Shaping a nanobody against a Xanthomonadales cytoplasmic protein

The target is a cytoplasmic protein from Xanthomonadales, or possibly one domain of it: MTQVQTRMSRTSELSFNRQALASSQIAVCVYCLKEFQPSRITEWVDEGSGGETALCPFCDIDAVAGFNGEVDSAWVADEHRKQLEYK

The starting binder is a 117-residue nanobody: EVQLVESGGGLVQTGGSLRLSCTASGSISSLRRMGWYRQVPGTQYELVAGIDDYGTIGYEDSVKGRFTISRDNAKNTLYLQMNSLKPEDTGMYYCAGRKMGARTSSWGQGTQVTVSS

The site on the target is rich in acidic residues, including Glu43, Glu47, Asp60, Asp62 and Glu79. Among them lie nonpolar and aromatic side chains such as Phe16, Leu55, Ile61 and Tyr86. Most of the site is loop and strand, with a helical part bearing Glu79, Lys82 and Gln83.

All structures and outcomes here come from computational prediction, and none is measured. Each step makes one substitution in the parent, the best design so far. Residues are numbered sequentially along each chain, without an antibody numbering scheme.

The first step changes tyrosine 54 to arginine in the binder's CDR2 loop, and the predicted outcome is an improvement. The starting design has no reliable placement on the target, whereas Arg54 forms a salt bridge with the target's Glu79 and rests against its Lys82. The attraction to Glu79 plausibly outweighs the like charge of the lysine. This variant becomes the parent.

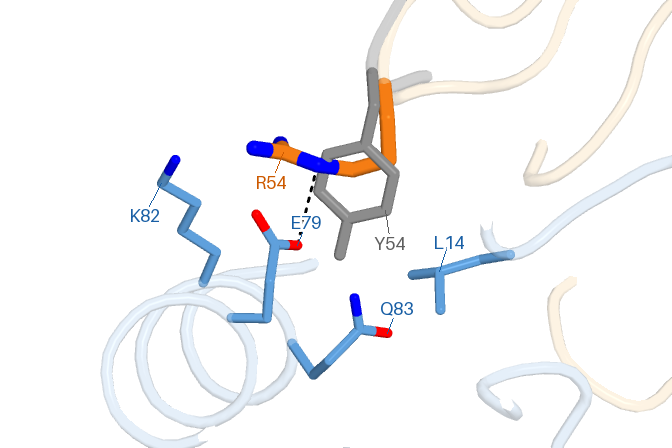
Tyrosine 54 to arginine, with the old side chain in gray, the new one in orange, and target residues Glu79, Lys82 and Gln83 in blue. Dashes in these pictures mark polar contacts in a single prediction; the text follows the consensus of the predictions, so the two can differ.

For arginine 32 to alanine, in CDR1, the computed verdict is strongly unfavorable. Arg32 lies against the target's Asp62, pairs with its charge and hydrogen bonds to its backbone, while also bonding to Gln83 and, through its own backbone, Tyr86. Alanine has neither the reach nor the charge, and the variant finds no dependable pose.

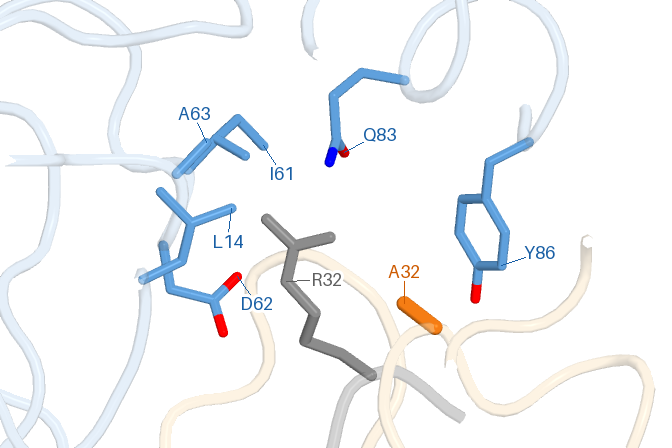
Arginine 32 to alanine, with target residues Asp62, Gln83 and Tyr86.

Changing threonine 56 to glycine in CDR2 brings a loss of predicted affinity. Threonine leans on the target's Glu13, while glycine makes no lasting contact. The binder's Leu47 and Asp52 also lose their packing against target Glu47 and Ser15, respectively, suggesting that threonine helps seat a wider surface.

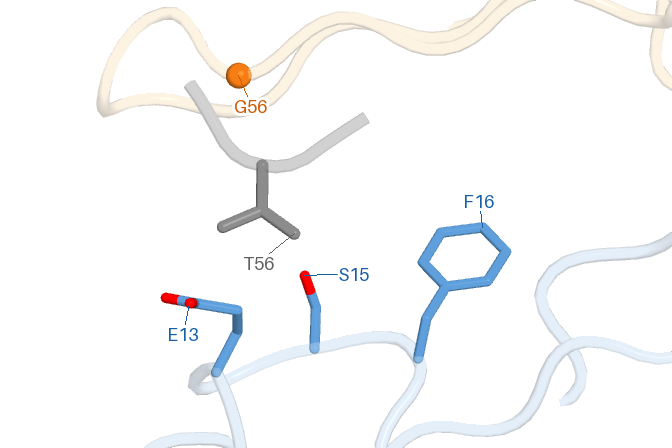
Threonine 56 to glycine, with target residues Glu13, Ser15 and Phe16.

With leucine 31 changed to phenylalanine in CDR1, the binder is predicted to underperform the parent. Leu31 only grazes the target's Tyr86, yet the variant cannot be placed with confidence. That faint contact does not explain the result.

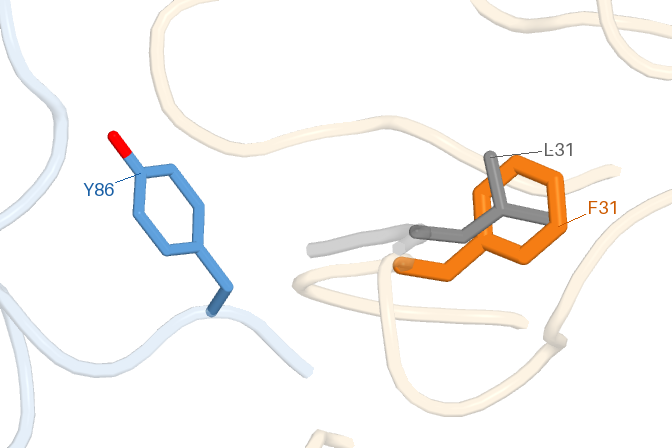
Leucine 31 to phenylalanine, with target residue Tyr86.

Following the substitution of arginine 103 to lysine in CDR3, modelled binding is impaired. Arginine makes salt bridges to both Glu43 and Asp60 of the target and lies against Leu55. Lysine keeps Glu43 and Leu55 but loses Asp60, and elsewhere the binder's Leu47 and Met100 lose packing. Arginine's broad, forked tip can probably span acids that lysine's single amino group cannot.

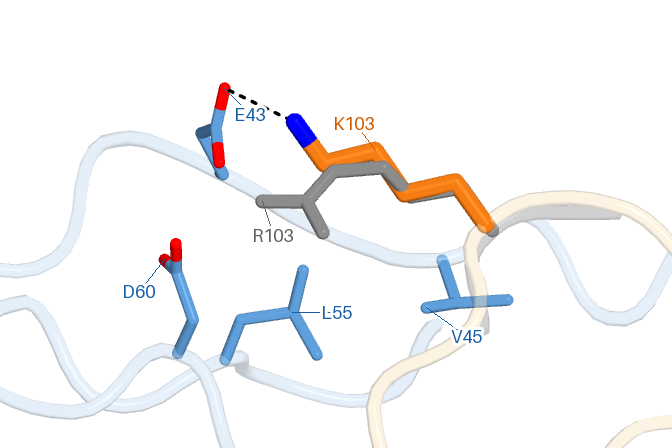
Arginine 103 to lysine, with target residues Glu43, Leu55 and Asp60.

When arginine 54 goes to aspartate in CDR2, the complex is expected to be far looser than the parent's. An acid replaces the positive partner of the target's Glu79, and no convincing pose remains. Since tyrosine also gives no settled pose, positive charge seems to be what this position contributes.

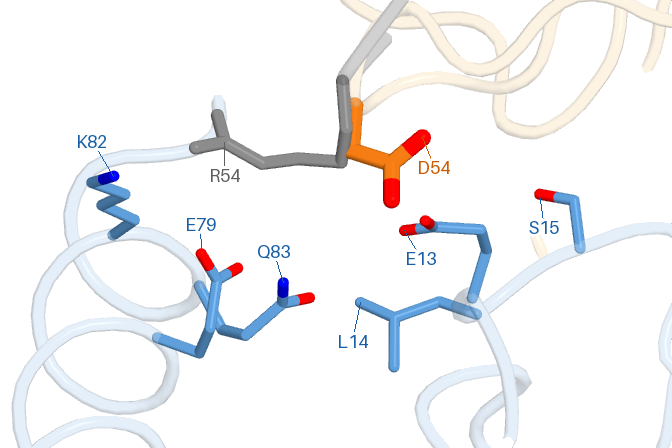
Arginine 54 to aspartate, laid onto the parent's pose, with target residues Glu79, Lys82 and Gln83.

The predicted outcome of arginine 32 to tryptophan, in CDR1, is a large loss. Tryptophan cannot reproduce the salt bridge with the target's Asp62, and the binder again lacks a reliable placement. A big side chain fares as poorly as alanine, so bulk alone appears insufficient.

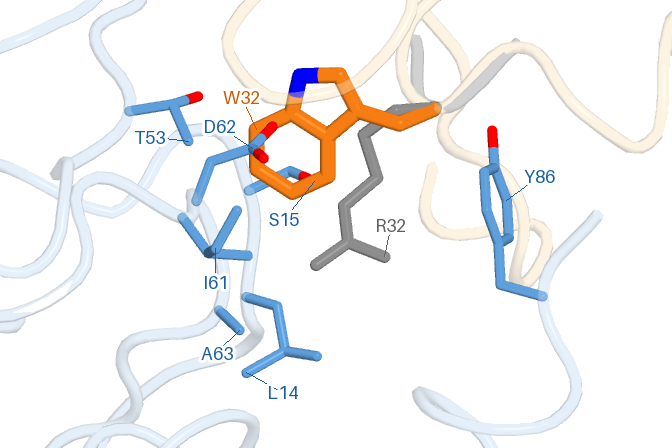
Arginine 32 to tryptophan, laid onto the parent's pose, with target residues Ile61, Asp62 and Tyr86.

Aspartate 52 to lysine, in CDR2, is computed to be highly unfavorable. Asp52 fits against the target's Ser15 and hydrogen bonds to it, while the longer, oppositely charged lysine leaves the complex without a clear pose. Even on an acidic target, added positive charge does not help everywhere.

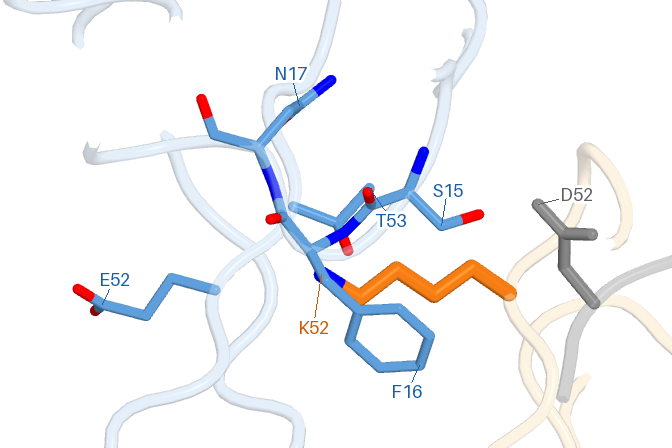
Aspartate 52 to lysine, laid onto the parent's pose, with target residues Ser15, Phe16 and Asn17.

Serine 29 to isoleucine, in CDR1, lowers predicted affinity. Either residue merely brushes the target's Tyr86. The differences appear elsewhere, as the binder's Arg54 loses its packing with target Lys82 and its Met100 with Tyr86. The branched side chain may shift how the loops sit.

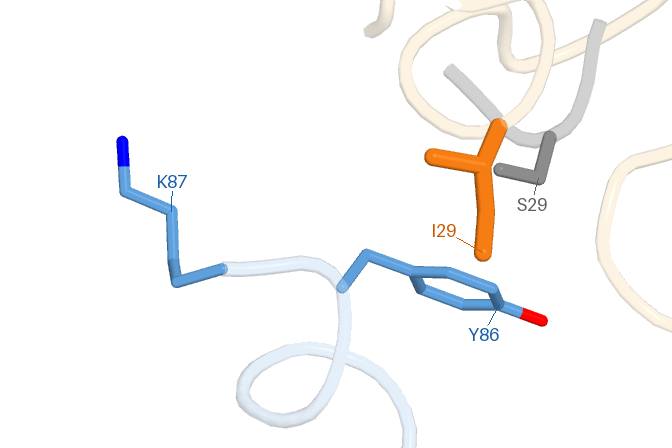
Serine 29 to isoleucine, with target residues Tyr86 and Lys87.

With glycine 58 changed to leucine in CDR2, the binder is predicted to outperform the parent by a wide margin. Glycine hardly reaches the target's Phe16, but leucine packs against it. The binder's Thr56 now meets Phe16 too, and its Glu60 meets target Ser49, although Arg54 loses its packing with the target's Lys82. Covering an aromatic ring with a nonpolar side chain is the likely benefit. Leu58 joins Arg54 in the new parent.

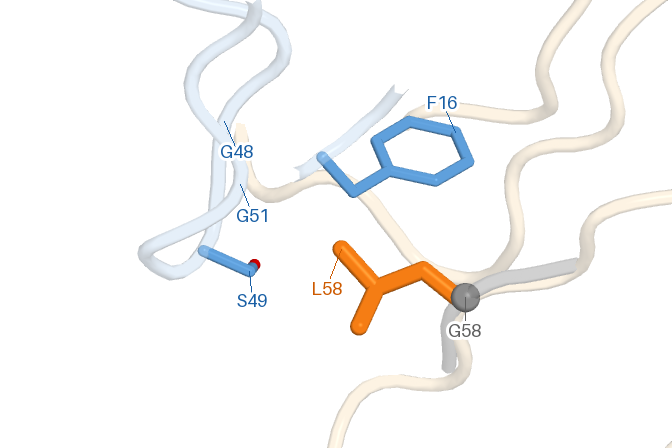
Glycine 58 to leucine, with target residues Phe16, Gly48 and Ser49.

After aspartate 52 to glutamate, in CDR2, modelled binding is severely impaired. Glutamate keeps the charge and the hydrogen bond to the target's Ser15 but loses the close fit against it. The contacts just gained by the binder's Thr56 and Glu60 also vanish. Together with the lysine result, this suggests that the position needs a short side chain.

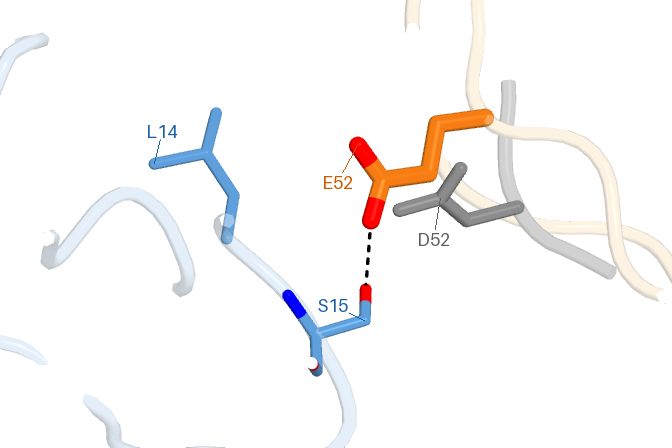
Aspartate 52 to glutamate, with target residues Leu14 and Ser15.

Changing arginine 32 to glutamine in CDR1 gives a complex expected to be looser than the parent's. Glutamine gives up the target's Asp62 and Gln83 and settles against Tyr86. The binder's neighboring Arg33 takes over the hydrogen bond to the Asp62 backbone, but lets go of target Phe16 and Glu47. This looks like only partial compensation.

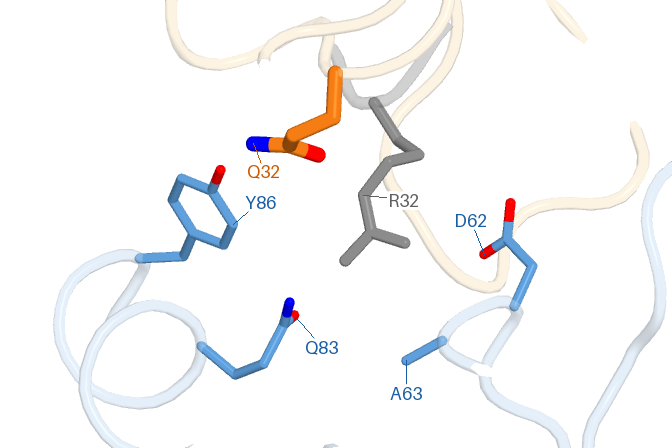
Arginine 32 to glutamine, with target residues Asp62, Gln83 and Tyr86.

For arginine 32 to tyrosine, the predicted result is a large loss. Tyrosine still lies against the target's Asp62 and bonds to its backbone, but the salt bridge and the hydrogen bond to Gln83 are gone. Alanine, tryptophan, glutamine and tyrosine all lack arginine's charged tip, the most likely common cause of their losses.

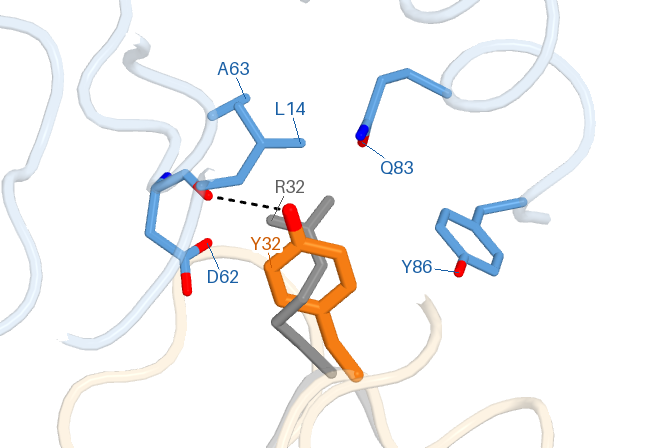
Arginine 32 to tyrosine, with target residues Asp62, Gln83 and Tyr86.

For glycine 101 to lysine, in CDR3, the computed call is strongly unfavorable. Glycine's backbone hydrogen bond to the target's Asp62 gives way to packing against Ile61. The binder's Leu47 and Glu60 also lose packing, though Arg54 regains it. Having no side chain probably lets this loop approach closely enough to make the bond.

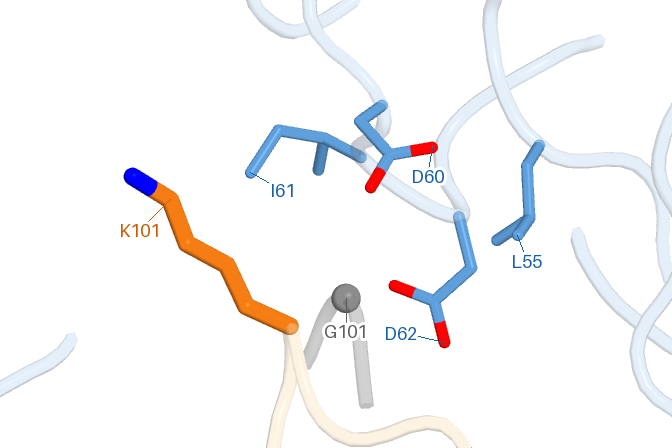
Glycine 101 to lysine, with target residues Asp60, Ile61 and Asp62.

Arginine 33 to leucine, in CDR1, brings a gain in predicted affinity. Arg33 forms salt bridges with the target's Glu47 and Asp62, hydrogen bonds to Ser15, and presses against Ser15, Phe16 and Glu47. Leucine retains only the packing with Phe16 and Glu47, so the contacts alone do not explain the gain. A compact nonpolar group may suit the space beside Phe16 better than a charge. Leu33 is carried forward.

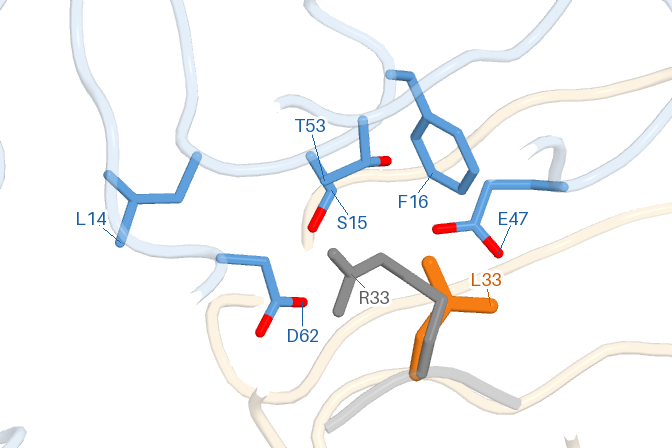
Arginine 33 to leucine, with target residues Ser15, Phe16, Glu47 and Asp62.

Following glycine 50 to asparagine, in CDR2, modelled binding is much weaker. Glycine only skims the target's Phe16, while asparagine packs against it and hydrogen bonds to the Glu47 backbone. However, the binder's Leu47 moves its packing from target Glu47 to Ser49 and loses its backbone hydrogen bond to Ser49. The new contacts may come at the cost of displacing the framework.

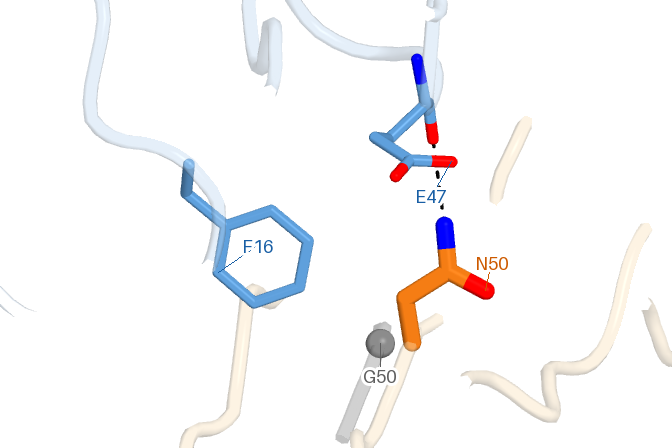
Glycine 50 to asparagine, with target residues Phe16 and Glu47.

The best design combines tyrosine 54 to arginine, glycine 58 to leucine and arginine 33 to leucine. It has a confidently modelled interface and is predicted to be far better than the start: EVQLVESGGGLVQTGGSLRLSCTASGSISSLRLMGWYRQVPGTQYELVAGIDDRGTILYEDSVKGRFTISRDNAKNTLYLQMNSLKPEDTGMYYCAGRKMGARTSSWGQGTQVTVSS

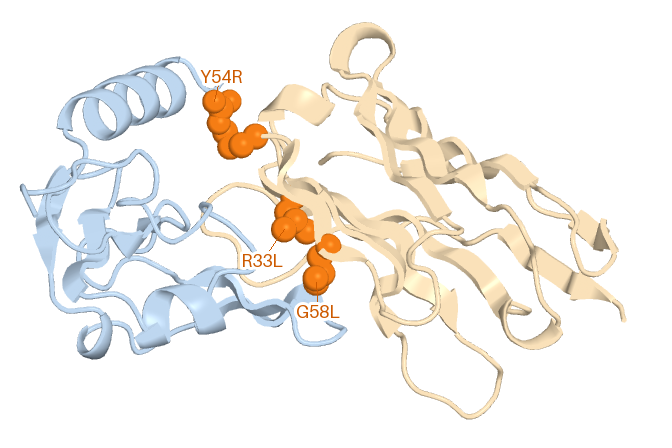
The final complex, with the target in pale blue, the binder in pale orange and the side chains that differ from the start as orange spheres.

The predictions favor a binder that meets this target's acids with well-placed arginines: Arg32 at Asp62, Arg54 at Glu79, and Arg103 at Glu43 and Asp60. Around the target's Phe16 they favor nonpolar packing from Leu33 and Leu58, supported by Thr56, with the short Asp52 bonding to target Ser15. Other binder residues contribute contacts but are untested. Arg98 pairs with target Glu47 and Asp62, Met100 lies against target Tyr31, Ile61 and Tyr86, and the framework's Tyr37, Leu47 and Glu60 hold the target from Glu47 to Ser49.

The predictions argue against replacing the arginines at binder positions 32, 54 and 103, lengthening Asp52, removing the Thr56 side chain, adding bulk at 29 or 31, or filling in Gly50 and Gly101. On this surface, a charge or an extra contact appears to help only where it fits with the rest of the interface.